Designing a nanobody against a TonB C-terminal domain

The starting design is a 126-residue nanobody that lies along an exposed strand of its target, a TonB C-terminal domain-containing protein from Pseudomonadota. Every structure here is computed, and every effect on binding is judged from those models rather than measured.

Target sequence: MNNPAPDYPRLSKRLREEGVVVLELVVHKDGSVSQVEVQRSSGYPRLDKAALAAVRNWRYVPATRNGEAIDYRYRQPIEFSLTRAQQ

Starting nanobody: EVQLLESGGGLVQAGDSLRLSCAASGRTSSIDLTGWFRQAPGKEREFVAAIERSDDSTYYADSVKGRFTISRDNAKNTVYLQMNSLKPEDTAIYYCAAGFPVPVGGDFLPGAFAYWGQGTQVTVSS

Structure prediction before any mutation:
């Protein structure tokens, strides 16, 4: 699974905005996501929007029950850190 | 592309302590939750404990609360399960599991975790 990190907004880097966005989402049987919403804001709407834009295109290994793929609800924390973003 | 390697299992007596380790390698930055499940003979795999990467929030099955402690060492990409006051009913194969993203709900479904270790046997004799 190759889920690229959100683009760190340039203005957020300049303003030194950091934080964790917690998204809630459904992972479908085919690994796609839907119903992606902010459960807990980073405190910066620009970071929140960047996280939403990235995660909508992510793919996950779907959950299984008794060996069969099922839709399942998750939280996805997304960290924006200026020290980790330079790595 | 995450690999989990468990260690620390063994044979101990009731009342003893044991520490399990789960070392993660590969794309470890994609892991949001690491935990432990166990499976006793003839039983289904059951949740034991988990820890979140983002804020170190911890979760425990009722049967182990107060006796087991989950922790992690980010520098070593390793999660530990400290098991105190062990009982014969704790005898099981213990599996490390990693998930991304974090399942919602109180009972962590095994099928919601993408990566699994090979298991390590813990045997507690009376």
């Amino acid at each position: 699974m190759n889920n690229p990190a959100p683009d760190y907004p340039r203005l957020s880097k300049r303003l030194r905005e950091e934080g964790v966005v917690v998204l809630e989402l459904v992972v479908h049987k085919d690994g796609s996501v839907s119903q992606v919403e902010v459960q807990r804001s980073s405190g910066y709407p620009r970071l929140d929007k960047a996280a939403l834009a990235a995660v909508r295109n992510w793919r996950y290994v779907p959950a299984t029950r008794n060996g069969e793929a099922i839709d399942y609800r998750y939280r996805q924390p997304i960290e924006f850190s200026l020290t980790r973003a330079q790595q | 592309e995450v690999q989990l390697l468990e260690s620390g299992g063994g044979l101990v007596q009731a009342g003893d302590s044991l520490r399990l380790s789960c070392a993660a390698s590969g794309r470890t930055s994609s892991i949001d939750l690491t935990g432990w499940f166990r499976q006793a003979p003839g039983k289904e795999r059951e949740f034991v404990a988990a820890i979140e990467r983002s804020d170190d929030s911890t979760y425990y099955a009722d049967s182990v609360k107060g006796r087991f402690t989950i922790s992690r060492d980010n520098a070593k990409n390793t999660v530990y399960l400290q098991m105190n006051s062990l009982k014969p009913e704790d005898t099981a194969i213990y599996y490390c599991a990693a998930g991304f993203p974090v399942p919602v709900g109180g009972d962590f479904l095994p099928g919601a975790f993408a990566y699994w270790g090979q298991g390590t046997q813990v045997t507690v004799s009376s």

Numbering is sequential along each chain, with no antibody scheme. In the nanobody's CDR3, V102 and V104 pair backbone to backbone with target R75 and R73, much like neighbouring strands in a sheet. Nanobody F100, P101, P103, L109 and A112 cover a patch formed by target Y60, Y72 and Y74, and G111 hydrogen-bonds to the backbone of target T64. From CDR2, E52 forms a salt bridge and Y59 a hydrogen bond with target R75, while D32 in CDR1 meets target Q76 and P77.

Each round edits the nanobody and compares it with the reference, the best design so far.

Round 1. What does F100P/G111P do to CDR3? Prediction: a large loss, with no reliable placement on the target. F100 had rested against target Y60, and G111 had bonded to target T64. Proline restricts the backbone and has no amide hydrogen to donate, so either edit could disrupt the loop's fit.

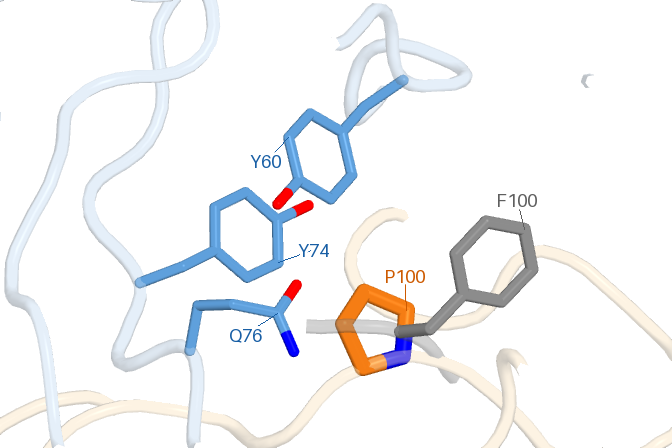
F100P laid onto the reference pose near target Y60, Y74 and Q76, with the old side chain gray, the new one orange and target residues blue. In every panel, a dashed line is a polar contact in that particular model; the discussion ignores those that don't recur across predictions.

Round 2. How does T34M/P103I fare? Prediction: the pair is highly damaging, and the model cannot settle on a complex. T34 in CDR1 had no consistent target contact, while P103 lay against target Y74. Isoleucine is also hydrophobic but lacks the ring that may shape CDR3, though an indirect effect of M34 is possible too.

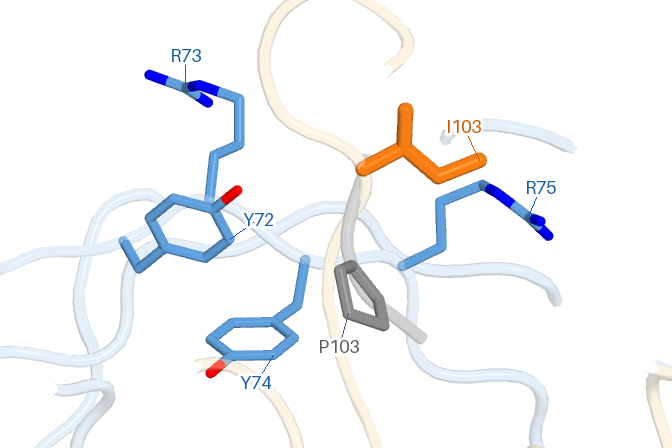
P103I overlaid on the reference pose beside target Y72 through R75.

Round 3. What follows from F100M/P101G? Prediction: a large gain, making this the new reference. Flexible M100 keeps the contact with target Y60 and also reaches W58. P101 had pressed against target Y60, Y74 and Q76, whereas G101 only grazes the strand. Further along, nanobody A112 gains a hydrogen bond between its backbone and target Y74. A more pliable loop may seat itself better, but the two edits share the credit.

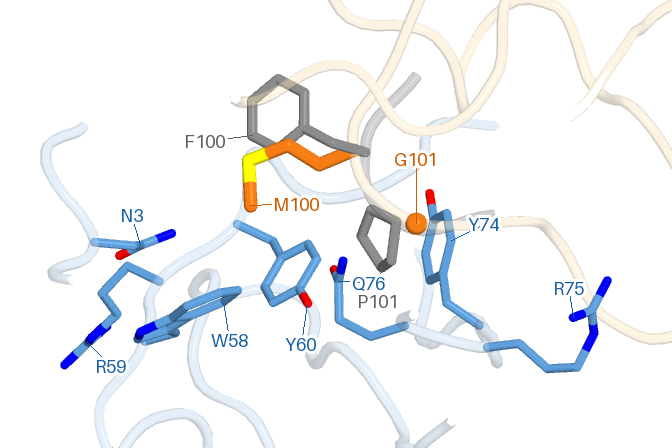
F100M/P101G among target W58, Y60, Y74 and Q76.

Round 4. Does G101D/V102T suit the target strand? Prediction: it is very harmful, leaving no dependable pose. Aspartate puts a charge where glycine skimmed target Y74, R75 and Q76. Threonine resembles valine in shape but adds a hydroxyl where V102 lay along target R75. The cost may come from burying either polar group.

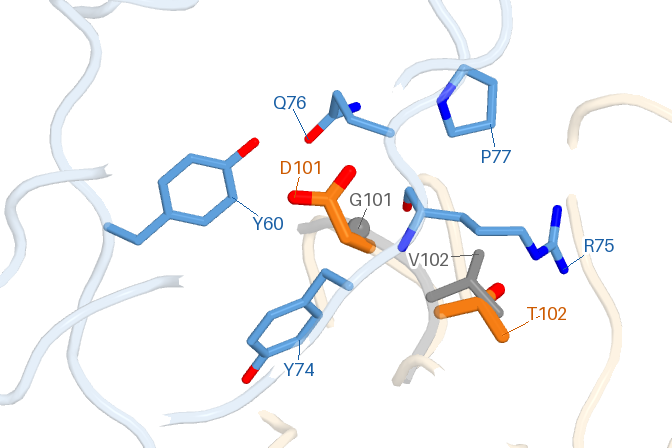
G101D/V102T overlaid on the reference pose near target Y74 through P77.

Round 5. What about V102Y/D107M? Prediction: binding suffers a large loss, and the docking becomes uncertain. Tyrosine is much bulkier than the valine paired with target R75. In the reference, CDR3 residue D107 has a salt bridge with target R65 and a backbone hydrogen bond to Y72, and methionine cannot supply the charge. Either change could be responsible.

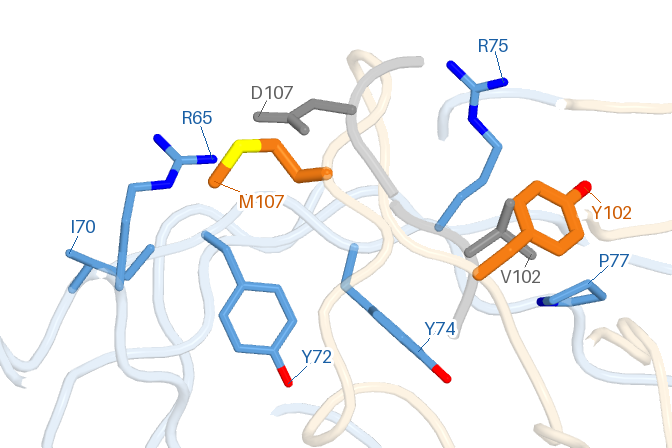
V102Y/D107M with target R65, Y72 and R75.

Round 6. Is S54I/G101L an improvement? Prediction: it is harmful, a plain loss. In CDR2, I54 extends serine's contact with target P77 to V20 and E79, and L101 settles against target Y60, Y74 and Q76. However, M100 loses target W58, and A112 loses its bond to target Y74. Filling the space at 101 may push the loop off these contacts.

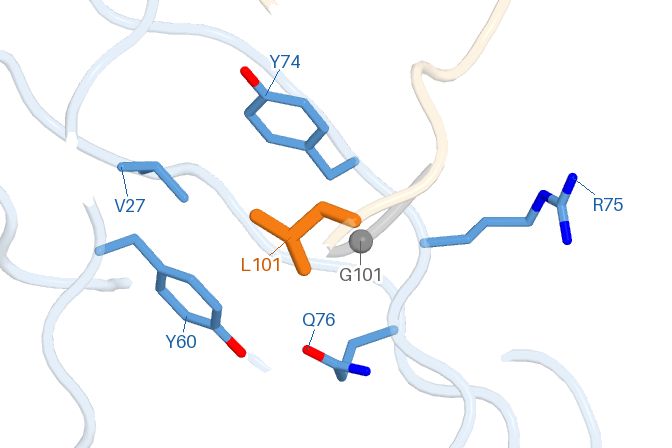
G101L beside target Y60, Y74 and Q76.

Round 7. How does the interface respond to E52W/G101T? Prediction: the edits are severely damaging, and no trustworthy complex emerges. Tryptophan removes the charge that paired E52 with target R75, while threonine adds a branched side chain close to the strand. Both are plausible causes.

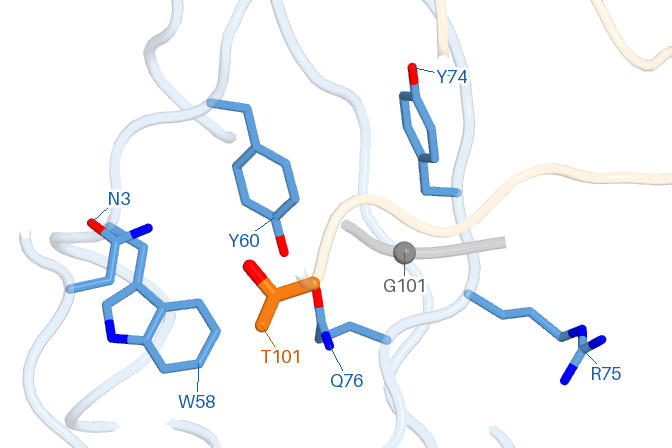
G101T overlaid on the reference pose near target Y60, Y74 and Q76.

Round 8. What happens with two new acids, S54D/G101E? Prediction: a large loss, without a well-defined binding mode. S54 had touched target P77, and an aspartate there could be repelled by nearby target E79. Glutamate at 101 would bring charge and bulk toward target Y74.

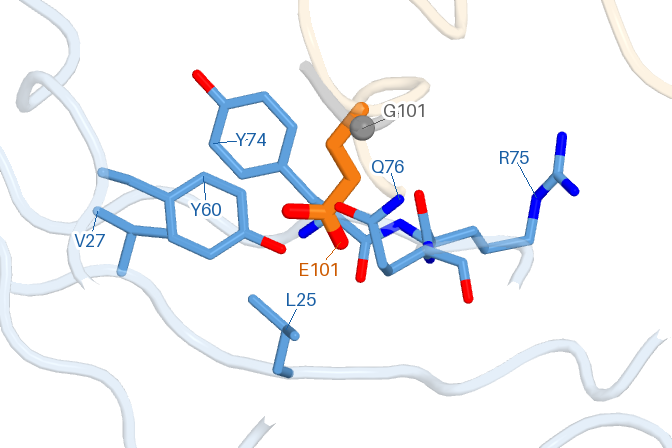
G101E overlaid on the reference pose near target Y60, Y74 and Q76.

Round 9. Where does M100L/A112N leave the design? Prediction: the change is strongly harmful. L100 keeps target Y60 and gains a backbone hydrogen bond to Q76, but gives up W58. N112 still touches target Y72, yet its bond to Y74 is gone. Nanobody V104 also loses contact with target E24, and G111 its bond to T64. Such scattered losses suggest a shift of CDR3, perhaps because polar asparagine suits the aromatic patch poorly.

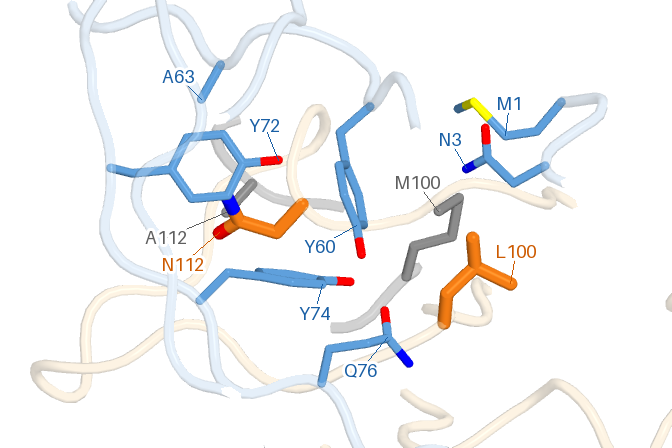
M100L/A112N with target Y60, Y72, Y74 and Q76.

Round 10. What is the effect of D32Y/P103K? Prediction: a large loss, with the nanobody's position left unresolved. D32 had hydrogen-bonded to target Q76 and touched P77, a fit that a large ring may not reproduce. Lysine replaces the proline lying against target Y72 and Y74, and brings positive charge to a strand bearing R73 and R75.

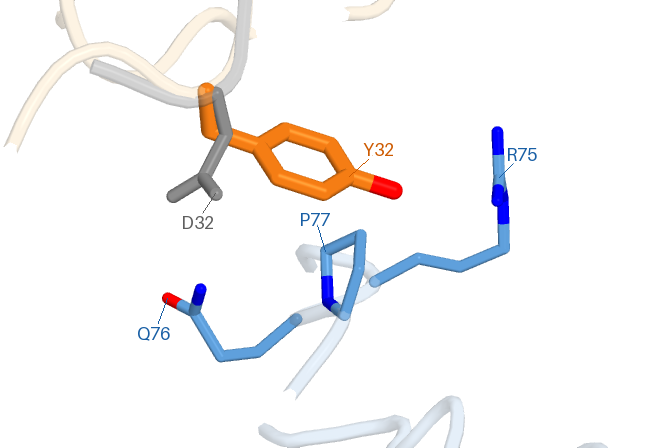
D32Y overlaid on the reference pose beside target R75, Q76 and P77.

Round 11. Is there room for G101H/V104W? Prediction: the combination is very damaging and yields no convincing pose. V104 had touched target E24, R73 and Y74 while pairing with the R73 backbone. Large rings at both 101 and 104 may keep the two backbones apart.

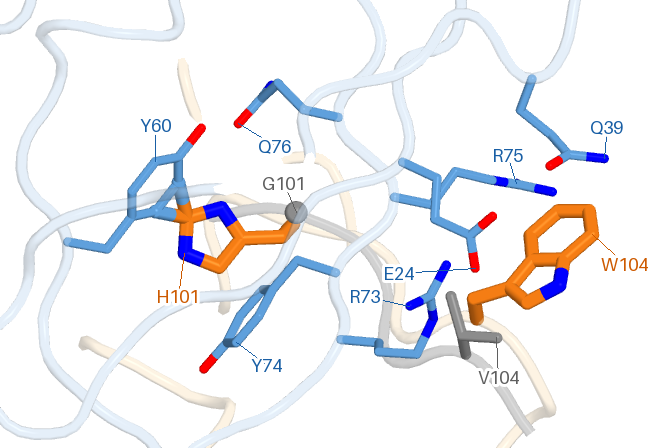
G101H/V104W with target E24, Y60, R73 and Y74.

Round 12. How does E52D/D107M compare with the reference? Prediction: another large loss, with no credible docking. Aspartate keeps the charge of E52 but is one carbon shorter and may fall short of target R75. M107 removes the acid facing target R65. Both salt bridges are at stake, so neither can be singled out.

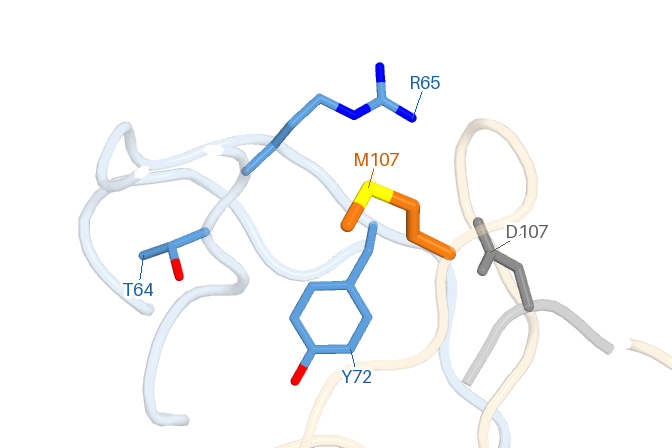
D107M near target T64, R65 and Y72.

Round 13. What comes of S54I/A112L? Prediction: the pair is advantageous, a plain gain, and becomes the reference. I54 again spans target V20, P77 and E79. L112 offers a larger hydrophobic side chain to target Y72 and preserves the backbone bond to Y74. Nanobody V104 gains a backbone hydrogen bond to target Y72, while D107 loses its own and L109 slips off that ring. Since I54 appears here too, G101L looks the likelier cause of the loss in round 6.

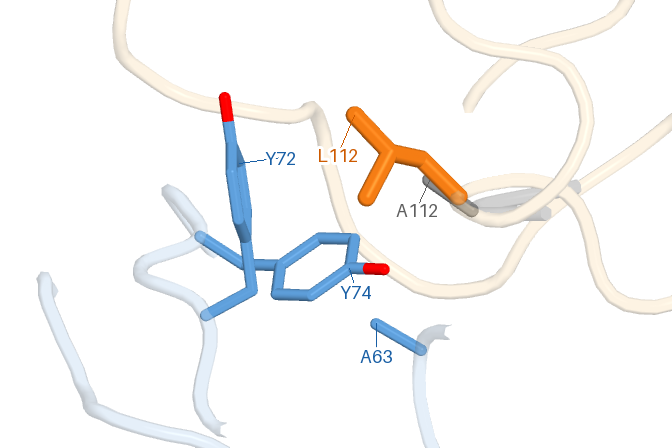
A112L beside target A63, Y72 and Y74.

Round 14. What does P103W/A114M do? Prediction: it is highly harmful, and the complex can no longer be placed with confidence. P103 had sat against target Y74, and A114, near the end of CDR3, against target V61. Both replacements are larger and may crowd these contacts.

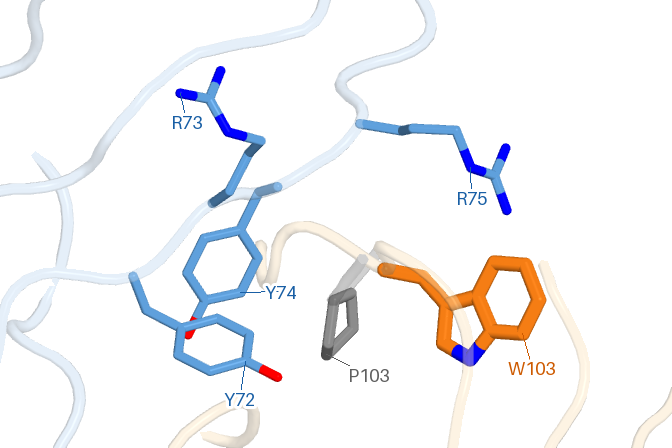
P103W overlaid on the reference pose beside target Y72 through R75.

Round 15. How does G111N/L112W turn out? Prediction: the loss is large. N111 bonds to the backbone of target P62 and touches A63 and T64, but the backbone pairing with T64 disappears. W112 contacts target A63 and Y72 without the bond to Y74. Nanobody R53 gains a salt bridge with target E79, while V104 loses target E24 and A114 loses V61. The new contacts apparently do not make up for the lost ones.

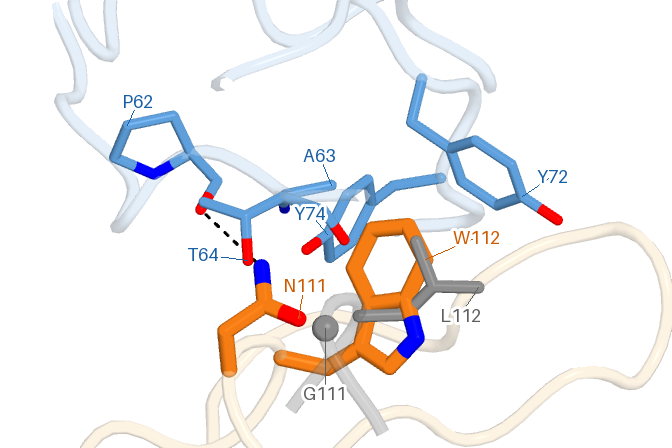
G111N/L112W with target P62, A63, T64, Y72 and Y74.

Round 16. What results from G101L/V102W? Prediction: the edits are severely damaging, with no reliable pose. G101 had only brushed target Y60 and the strand, and V102 had paired with target R75. Leucine at 101 still allowed a complex in round 6, so tryptophan may add to the crowding.

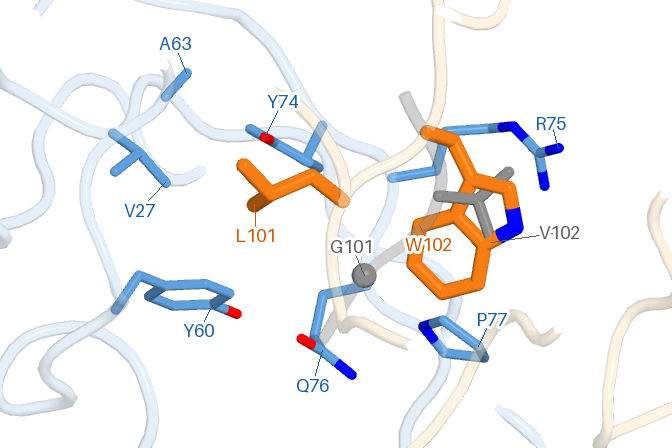
G101L/V102W overlaid on the reference pose near target Y60, Y74 and R75.

Round 17. What about two aromatic rings, D107F/L109F? Prediction: they are helpful, a plain gain, and are carried forward. In this reference D107 only grazes target Y72, as does F107, so there is little to lose by removing the acid. L109 had just brushed target R65, whereas F109 lies against both R65 and Y72. An aromatic ring suits arginine and tyrosine neighbours, which points to F109, although neither edit is tested alone.

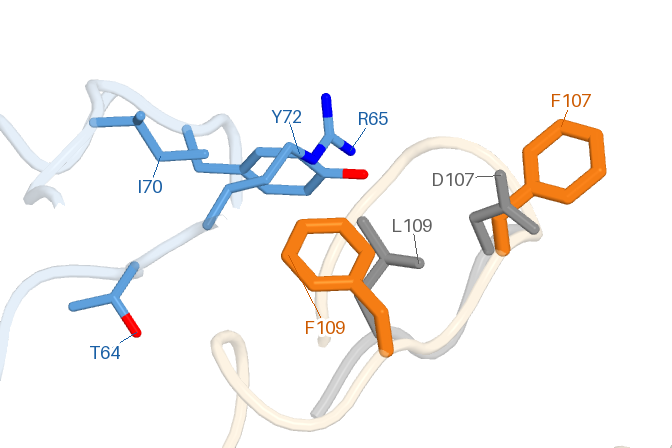
D107F/L109F with target R65, I70 and Y72.

The best design overall is that of round 17, which carries S54I/F100M/P101G/D107F/L109F/A112L. It has a confidently modelled interface and shows a large predicted gain over the start.

Final nanobody: EVQLLESGGGLVQAGDSLRLSCAASGRTSSIDLTGWFRQAPGKEREFVAAIERIDDSTYYADSVKGRFTISRDNAKNTVYLQMNSLKPEDTAIYYCAAGMGVPVGGFFFPGLFAYWGQGTQVTVSS

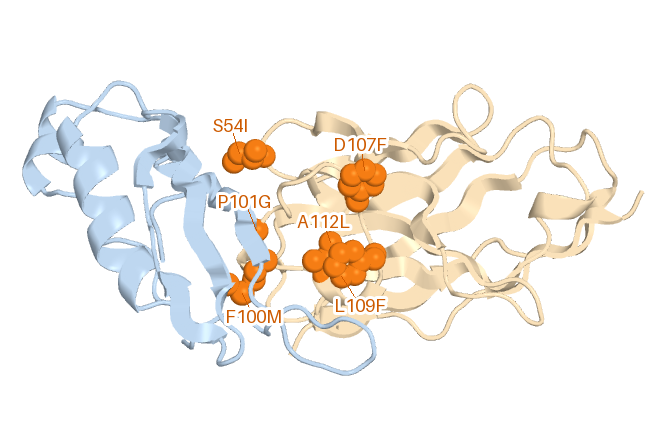
The whole final complex, with the target pale blue, the nanobody pale orange and the side chains that differ from the start as orange spheres.

Because the edits come in pairs, preferences at single positions remain inferences. The predictions favor a binder whose backbone pairs with target R73 and R75, using compact valines at 102 and 104, with glycine at 101 and proline at 103. They favor hydrophobic cover around that pairing: methionine at 100 against target Y60, leucine at 112 against Y72, phenylalanine at 109 against R65 and Y72, and isoleucine at 54 over V20, P77 and E79. Small nanobody residues G111 and A114 suit target T64 and V61.

The favored polar contacts are nanobody E52 and Y59 with target R75, D32 with target Q76, and the backbone of 112 with target Y74. Position 107 need not stay acidic in the final setting. The models argue against adding bulk or charge at 101 through 104, shortening or replacing the acid at 52, and trading the backbone bonds at 111 and 112 for extra side-chain contact.